Antibody Fv design against the NapD chaperone

A proline in a short loop between a helix and a strand marks this site on NapD, a chaperone from Cereibacter. The outcomes below are predicted shifts in binding and the structures are models; none of it comes from measurement.

Target sequence: MREPEAHISSAILRVRPGEEAAVVRRVMAVPGCEVAAAGEGRLVVLIETESRGATGAALTELTLLEGVHSACMVYEQVEALKTLGEKA

Starting Fv: VH: EVQLEESGPELVKPGASVKISCKASGYTFTSSRMNWLRQKPGQGLEWIGWVVLVATEYNEKFKDKATLTADTSSSIVYMHLSSLTSDDNAVYFCTRTSRIRSVFYWGEGTLLTVSS VL: DILMTQTPLSLPVSLGDQASISCRSSQSLLYSNGNNYLEWYLQKPGQSPTLLIYKASNRYSGVPDRFSGSGSGTDFTLKISRVEAEDLGVYYCFQNYPSTSTFGAGTKLEVK

Predicted starting complex, target first:
Amino acid sequence: MREPEAHISSAILRVRPGEEAAVVRRVMAVPGCEVAAAGEGRLVVLIETESRGATGAALTELTLLEGVHSACMVYEQVEALKTLGEKA
Amino acid sequence: EVQLEESGPELVKPGASVKISCKASGYTFTSSRMNWLRQKPGQGLEWIGWVVLVATEYNEKFKDKATLTADTSSSIVYMHLSSLTSDDNAVYFCTRTSRIRSVFYWGEGTLLTVSS
Amino acid sequence: DILMTQTPLSLPVSLGDQASISCRSSQSLLYSNGNNYLEWYLQKPGQSPTLLIYKASNRYSGVPDRFSGSGSGTDFTLKISRVEAEDLGVYYCFQNYPSTSTFGAGTKLEVK
């Protein structure tokens, strides 16, 4: 039986200037996604999925959001699910 | 360790407004979402809204009562409550949460008393 | 907004009994990524709430295994297999997806 995994990634979204608040709201509505930081027309978005394929699907969804010019994954970490709640 | 420091207790008259603050320290790179909640004496928890950077979202019940803002350079979030009545007597909590890391940190709460 | 209906509102027990608390949401909390975004919290008298269960069934770090969460979609259950004195307090279910959040009204677990 395969051990359950979480793929935790970060992506940088380039956002149309002046639309940061609206894009943050849109990102926060995407399952498994959460805004971690913003600055200078960029958002850092955390993404949690079950697989690399699902991570790709989430990146595509983020790229299609209104006000998003691009989404680029900059980091990926794979963890067993039982360890995720141990880090604050 | 994350710490959330709320402003002190408030005693105000009916019809007044108040601004409550919550300063966050000890951040890790996990989430910027800050929430406001309230708990009336002897009652349950109510979610008021969240702020993430300049973006906000509100419980429909509180849209005409609360306004949330943030000063990202100082890591302080604010809640402005208007047109206060005795129905607003409660402890108001700020929290920091992340759905991805399953993290939930609480301030100590701000007691608001609206005197009749 | 999503409505969260929690039952019972008061649950008297004898220590050592099993306790079961129900939470129903007005919309499905099962999202396209396969997660149910439903949490359970315990608020002991005079304290801030602490997280017990996240994503419907996962125990948070340090939570005893007598606590278990189950359910999917709109119906969720928290069970305590053998209630101890330290388990007394008010239990809340909480949803935080997609954009808004809602607490259930709470269930007070108390000794008969």
């Amino acid at each position: 039986m395969r051990e359950p995994e979480a793929h935790i990634s970060s992506a940088i979204l380039r956002v149309r200037p002046g639309e940061e608040a609206a894009v943050v709201r849109r990102v926060m509505a995407v399952p498994g996604c959460e805004v971690a930081a913003a600055g200078e027309g960029r958002l850092v978005v955390l993404i949690e999925t079950e697989s690399r394929g699902a991570t790709g699907a989430a990146l595509t969804e983020l790229t299609l959001l209104e006000g998003v010019h691009s989404a680029c994954m900059v980091y990926e970490q794979v963890e067993a699910l039982k360890t995720l709640g141990e880090k604050a | 360790e994350v710490q959330l420091e709320e402003s002190g207790p408030e005693l105000v008259k009916p019809g007044a407004s108040v601004k409550i603050s919550c300063k966050a320290s000890g951040y890790t790179f996990t989430s910027s979402r800050m929430n406001w909640l309230r708990q009336k004496p002897g009652q349950g928890l109510e979610w008021i809204g969240w702020v993430v950077l300049v973006a906000t979202e509100y419980n429909e019940k509180f849209k005409d009562k609360a306004t949330l803002t943030a000063d990202t350079s100082s890591s302080i979030v604010y809640m402005h409550l208007s047109s206060l009545t005795s129905d607003d007597n409660a402890v108001y909590f700020c929290t920091r949460t992340s759905r991805i890391r399953s993290v939930f940190y609480w301030g100590e709460g701000t007691l608001l008393t609206v005197s009749s | 907004d999503i409505l969260m209906t929690q039952t019972p509102l008061s649950l008297p027990v004898s220590l050592g009994d099993q306790a079961s608390i129900s939470c129903r949401s007005s919309q499905s909390l099962l999202y396209s990524n396969g997660n149910n975004y439903l949490e359970w919290y315990l608020q002991k008298p005079g304290q801030s709430p602490t997280l017990l269960i996240y994503k419907a069934s996962n125990r948070y770090s340090g939570v005893p295994d007598r606590f278990s969460g189950s359910g999917s979609g709109t119906d969720f259950t928290l069970k305590i297999s053998r209630v101890e004195a330290e388990d007394l307090g008010v239990y809340y279910c909480f949803q935080n997806y997609p954009s808004t959040s809602t607490f259930g009204a709470g269930t007070k677990l108390e000794v008969k």

Binder residues carry HC (heavy chain) or LC (light chain), and unprefixed residues belong to NapD. Numbering runs sequentially along each chain. At the start, the LC meets the loop at P31, HC CDR-H2 lies against the helix running through A21 and M28, and HC I100 rests on the strands carrying E34 and E48. Each trial is compared with the parent sequence, the best design up to that point, and its mutations carry forward only if it becomes the new parent.

Trial 1. The mutant HC T30V is classified as affinity-neutral in the prediction. The CDR-H1 threonine only grazes A36, and valine, similar in shape but lacking the hydroxyl, only grazes L46. So peripheral a position probably gives neither side chain much to do.

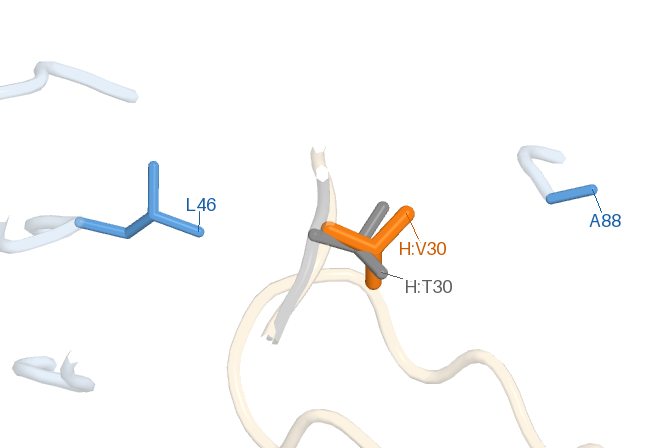
HC T30V with target L46 and A88, showing the old side chain in gray, the new one in orange and target residues in blue. Here and below, any dashes link polar atoms that lie close in one sampled model; the text counts only contacts that most of the models share.

Trial 2. Introducing HC L53Y + HC V54F leaves predicted affinity about where it is. In CDR-H2, tyrosine covers A37 and A38 as leucine does, while phenylalanine keeps the contact with A21 and extends to E20 and A38. These small alanines apparently leave room for aromatic rings, without rewarding the extra bulk.

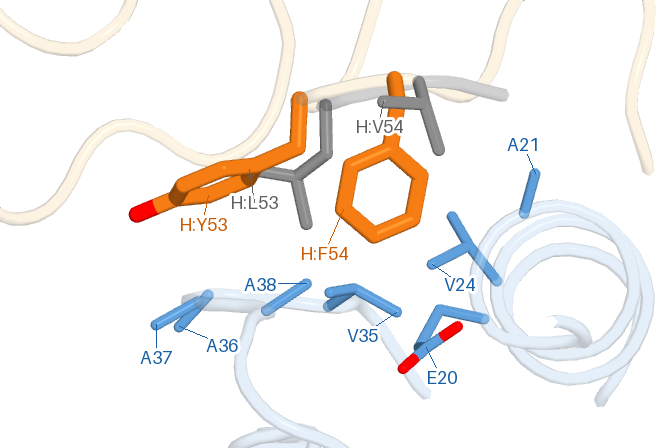
HC L53Y + HC V54F with target E20, A21, V24 and V35 through A38.

Trial 3. Per the model, binding after HC R33V + HC T56N moves neither up nor down. In CDR-H1, arginine lies against M28, whereas valine contacts E34. In CDR-H2, asparagine keeps threonine's hydrogen bond to R25, which comes from the binder's backbone and so need not depend on the side chain.

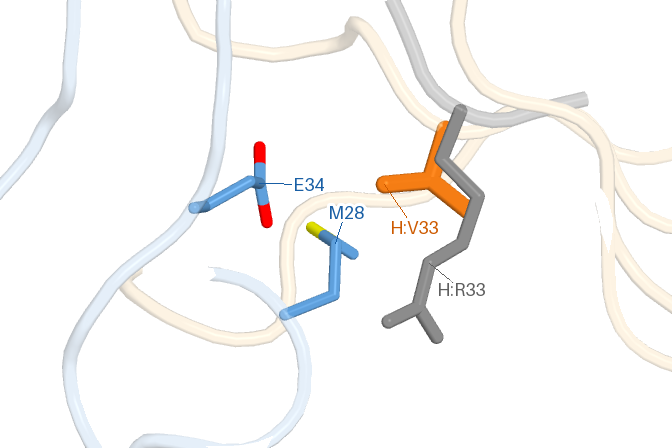
HC R33V with target M28 and E34.

Trial 4. The LC Y54I variant probably binds about as well as the parent sequence. This framework tyrosine skims L81 and G85, and isoleucine makes no lasting contact. At this stage there seems to be little to lose here.

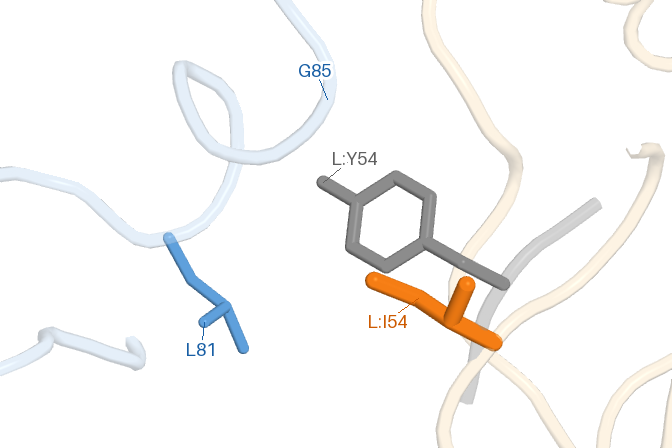
LC Y54I with target L81 and G85.

Trial 5. Relative to the parent sequence, LC P98T is predicted to strongly favor complex formation, and the variant becomes the new parent. The CDR-L3 proline sits against A29, yet threonine has no stable target contact. Elsewhere, HC S31 meets A36, HC W50 meets R25 and HC R99 hydrogen-bonds to the V30 backbone, while LC N33 leaves P31 and LC Y97 loses its bond to the G32 backbone. The benefit looks indirect: removing proline's backbone constraint may let the surrounding loops settle better.

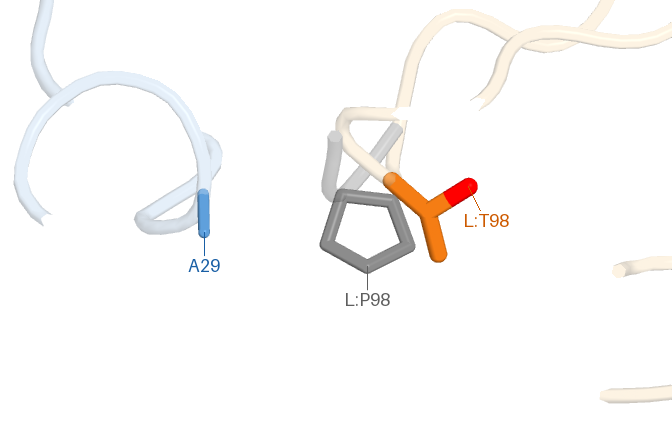
LC P98T with target A29.

Trial 6. With HC S98M + LC Y97R, the binder's modelled hold is looser. Methionine in CDR-H3 gives up serine's hydrogen bond to E34 and lies against A88, while arginine in CDR-L3 still contacts P31. The pose shifts, parting HC V54 from A21 and HC R99 from the M28 backbone. Either mutation could be responsible.

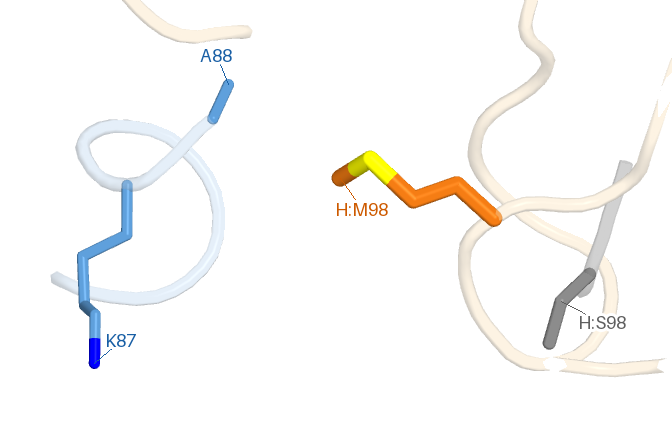
HC S98M with target K87 and A88, the old binder overlaid on the new pose.

Trial 7. The mutant HC S102N + LC N96T is classified as affinity-enhancing in the prediction and becomes the parent sequence. In CDR-H3, asparagine touches L84 more lightly than serine does, and CDR-L3 position LC 96 has no persistent target contact before or after. LC Y37 trades its hydrogen bond to E48 for one to the P31 backbone. The mutated residues' own contacts do not explain the gain, and neither can be credited alone.

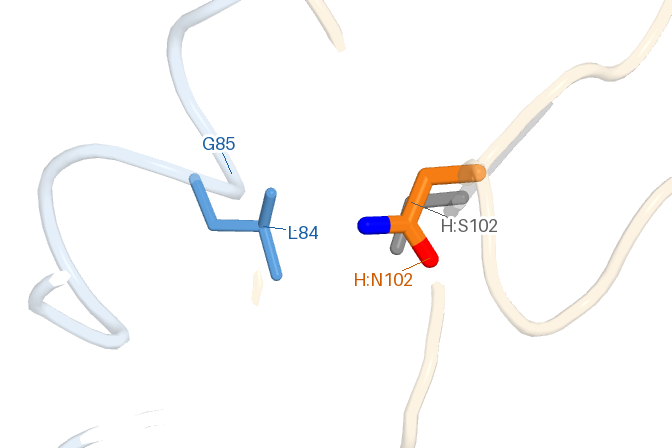
HC S102N with target L84 and G85.

Trial 8. Introducing HC S98R + LC Y54R sharply lowers predicted affinity. The HC arginine rests against E34 in place of serine's hydrogen bond. The LC arginine forms a salt bridge with E48 but gives up the packing and backbone hydrogen bond that tyrosine now makes at G85. HC R99 also loses P31, and HC I100 loses E34. Adding positive charge near these glutamates apparently cannot make up for a disturbed CDR-H3.

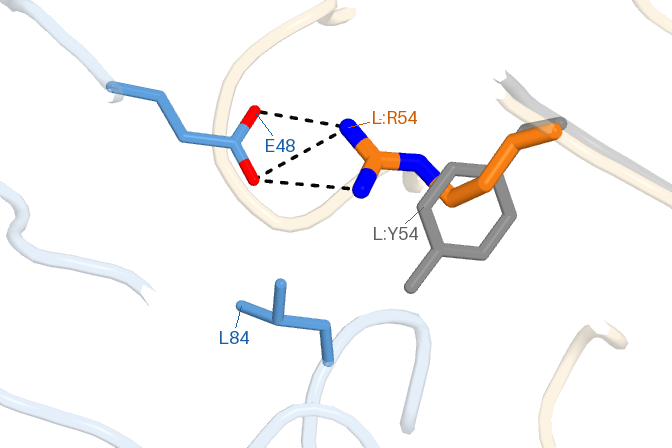
LC Y54R with target E48 and L84, the old binder overlaid on the new pose.

Trial 9. Per the model, binding after HC I100M moves downward. The CDR-H3 isoleucine fits against I8, G32, C33, E34, L46, I47 and E48. Methionine keeps most of this patch but misses I8 and G32, and hydrogen bonds from HC R99 to the C33 backbone, LC N35 to E48 and LC Y37 to the P31 backbone disappear. A flexible, unbranched chain probably fits here less snugly, despite being hydrophobic.

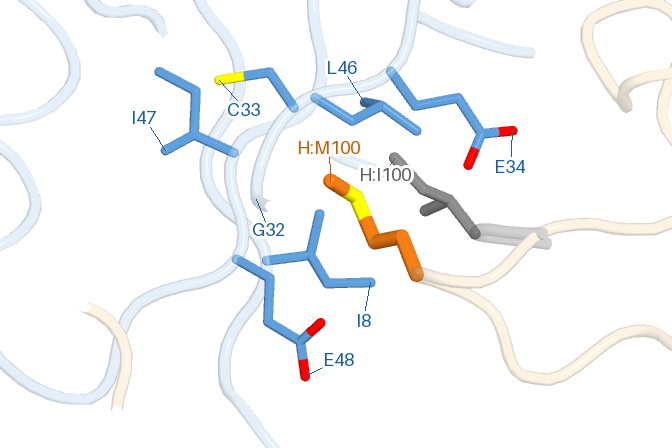
HC I100M with target I8, G32 through E34 and L46 through E48.

Trial 10. The HC S98V + HC R99N variant probably binds much worse. Valine cannot reproduce serine's hydrogen bond to E34. Arginine bonds to the backbone of M28, V30, P31 and C33, whereas the shorter asparagine only brushes E34, L46 and L84, and the pose shifts. Losing an arginine suited to reaching exposed backbone carbonyls is a plausible cause, though the mutations are not separated.

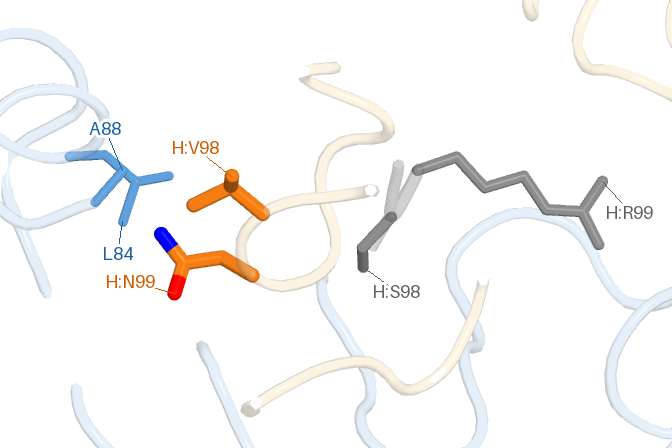
HC S98V + HC R99N with target L84 and A88, the old binder overlaid on the new pose.

Trial 11. Relative to the parent sequence, HC E57R + LC S32D is predicted to strongly disfavor complex formation. In the parent, the CDR-H2 glutamate forms a salt bridge with R25 and the CDR-L1 serine lies just at the edge of E50. The variant cannot be placed reliably, so its contacts are unknown. Both mutations would bring like charges together, which may explain the result.

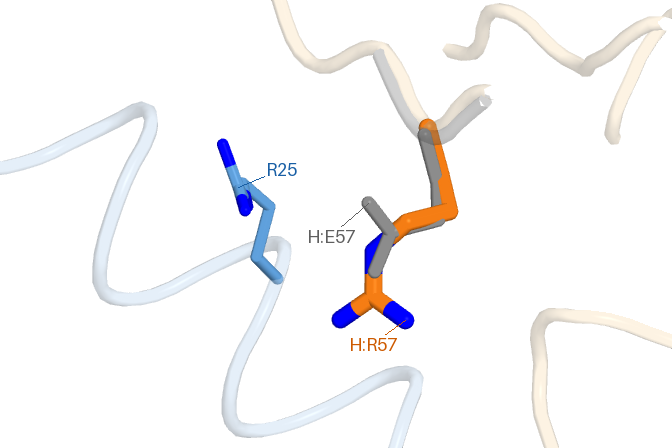
HC E57R with target R25, the variant overlaid on the earlier design's pose.

Trial 12. With HC L53T + LC Y31D, the modelled hold is looser. The smaller threonine keeps A37 but loses A38, and aspartate in CDR-L1 scarcely reaches P31 and G32, which tyrosine covers. The HC E57 salt bridge to R25 and the LC N35 bond to E48 also go. Reduced nonpolar coverage at either position could contribute.

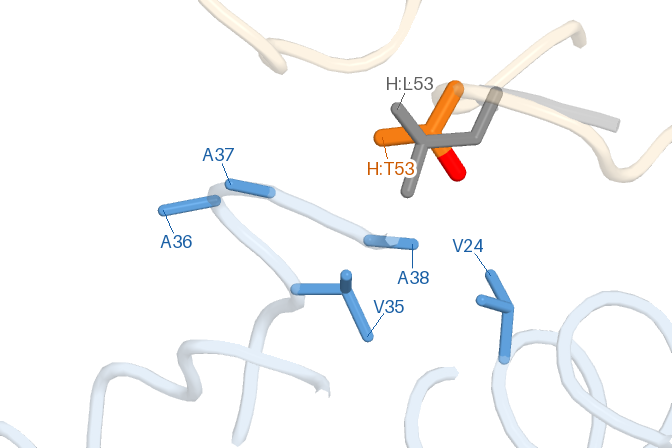
HC L53T with target V24 and V35 through A38.

Trial 13. The mutant HC I100F is classified as strongly affinity-reducing in the prediction. Phenylalanine retains I8, E34, L46 and E48 but loses isoleucine's contacts with G32, C33 and I47. HC R101 also leaves L46. Taken with methionine, this suggests that the patch selects for a compact, branched shape that a broad ring cannot match.

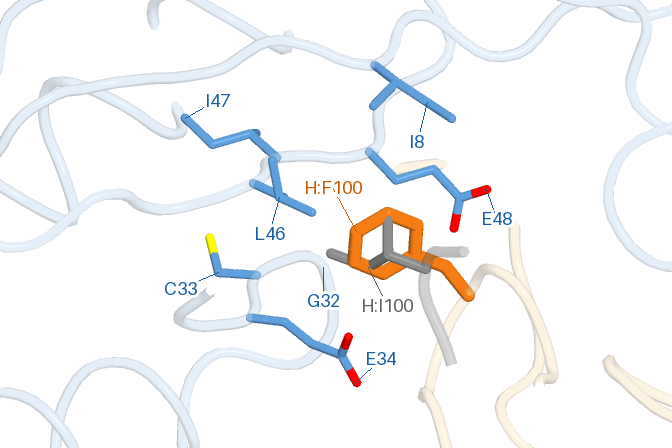
HC I100F with target I8, G32 through E34 and L46 through E48.

Trial 14. Introducing LC R59Q keeps predicted affinity about the same. Neither side chain at this CDR-L2 position holds a contact with NapD, so the charge is probably dispensable. HC L53 slips off A38 and LC Y54 stops packing against G85, at no evident cost.

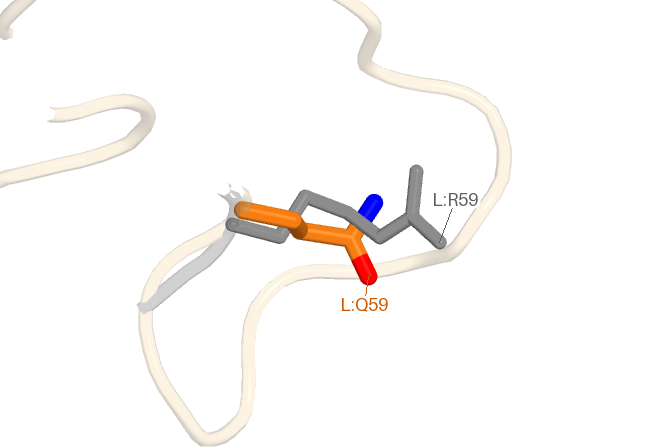
LC R59Q, with no target residue near enough to draw.

Trial 15. Per the model, binding after LC Y31D alone moves steeply downward. Aspartate still meets P31 but loses tyrosine's contact with G32, and HC R99 loses its bonds to the M28 and P31 backbone. A ring likely suits this proline-glycine turn better than a short, charged side chain. Why the drop is milder alongside HC L53T is unclear from the contacts.

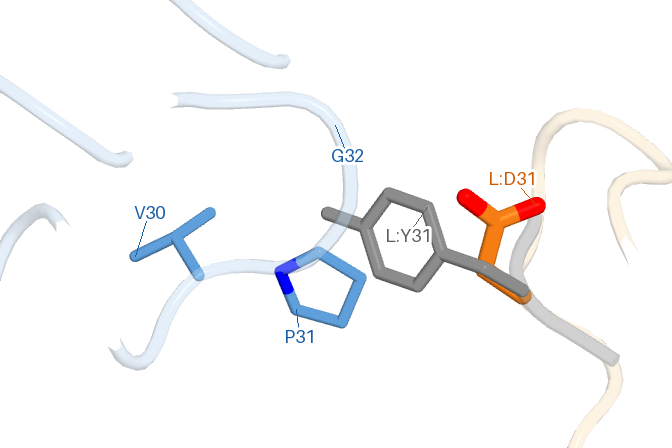
LC Y31D with target V30, P31 and G32.

Trial 16. The HC V52L + HC R101L variant probably binds about equally well. In CDR-H2, leucine covers V24 and M28 just as valine does. In CDR-H3, leucine keeps the contact with L46 but drops arginine's salt bridge to E34. The HC E57 bridge to R25 also disappears, so neither charge pair appears essential in this variant.

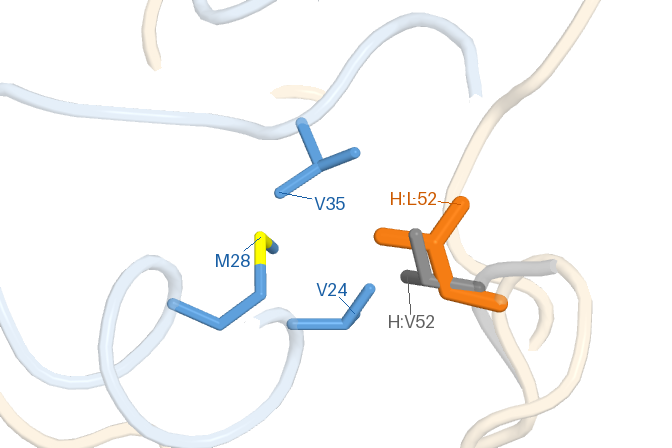
HC V52L with target V24, M28 and V35.

Trial 17. Relative to the parent sequence, LC N35D + LC Y97E is predicted to strongly disfavor complex formation. The CDR-L1 asparagine hydrogen-bonds to E48, whereas aspartate puts a negative charge beside it and is probably repelled. Glutamate still contacts P31, though without tyrosine's ring. HC R99 loses its bonds to the M28 and V30 backbone. Each mutation's share is unknown.

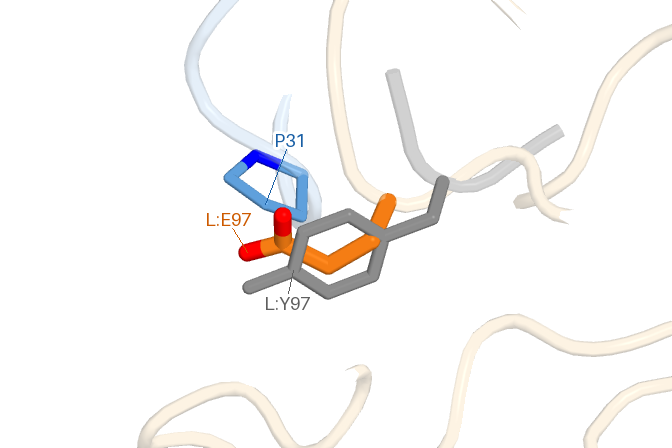
LC Y97E with target P31.

Trial 18. With LC Y97A, the modelled hold is looser. Tyrosine lies against P31, while alanine only skims A29 and P31. The bonds from LC N35 to E48 and LC Y37 to the P31 backbone are lost too. This single mutation suggests that the ring helps seat the LC on the loop, consistent with the weaker predictions for the pairs containing arginine or glutamate here.

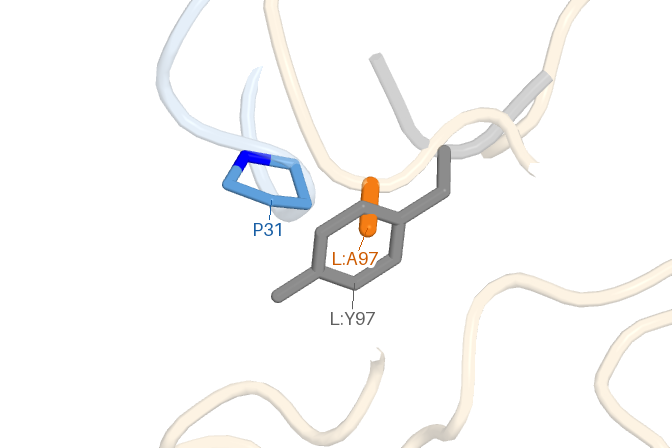
LC Y97A with target P31.

The best design overall carries LC P98T + HC S102N + LC N96T. It is predicted to bind far better than the starting Fv, and its interface is modelled with confidence.

Final sequence: VH: EVQLEESGPELVKPGASVKISCKASGYTFTSSRMNWLRQKPGQGLEWIGWVVLVATEYNEKFKDKATLTADTSSSIVYMHLSSLTSDDNAVYFCTRTSRIRNVFYWGEGTLLTVSS VL: DILMTQTPLSLPVSLGDQASISCRSSQSLLYSNGNNYLEWYLQKPGQSPTLLIYKASNRYSGVPDRFSGSGSGTDFTLKISRVEAEDLGVYYCFQTYTSTSTFGAGTKLEVK

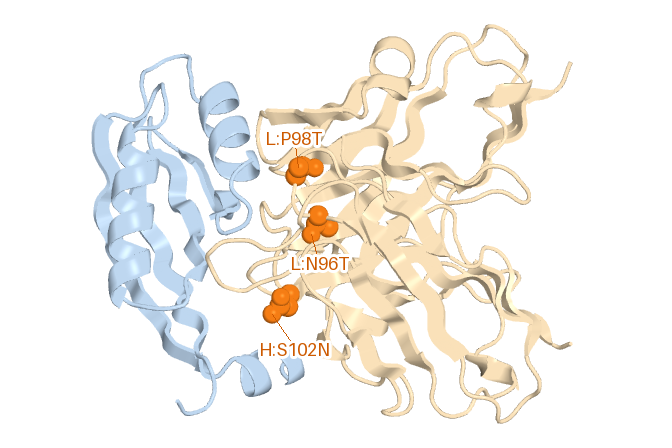
The final complex, with NapD in pale blue, the binder in pale orange and side chains that differ from the start as orange spheres.

The predictions favor a binder that encloses the P31 loop and fits the neighboring strands closely. HC I100 suits the patch around I8, C33 and L46, where a branched aliphatic side chain does better than methionine or phenylalanine. LC Y31 and LC Y97 supply rings against P31. The evidence for HC R99 as a long donor to the loop backbone, HC S98 as a small polar partner for E34 and LC N35 as a neutral partner for E48 is less direct, since each is changed only in a pair.

CDR-H2 appears more forgiving, accepting larger side chains at HC 52, HC 53 and HC 54 with no predicted gain. The modelled improvements come from mutations that make little target contact themselves, most clearly threonine for proline at LC 98, so positions that may shape the loops deserve attention. The predictions argue against removing the rings at P31, crowding HC 98, or placing negative charge by the P31 loop and E48. Positive charge facing R25 is also suspect, and an added salt bridge is no guarantee of better predicted binding.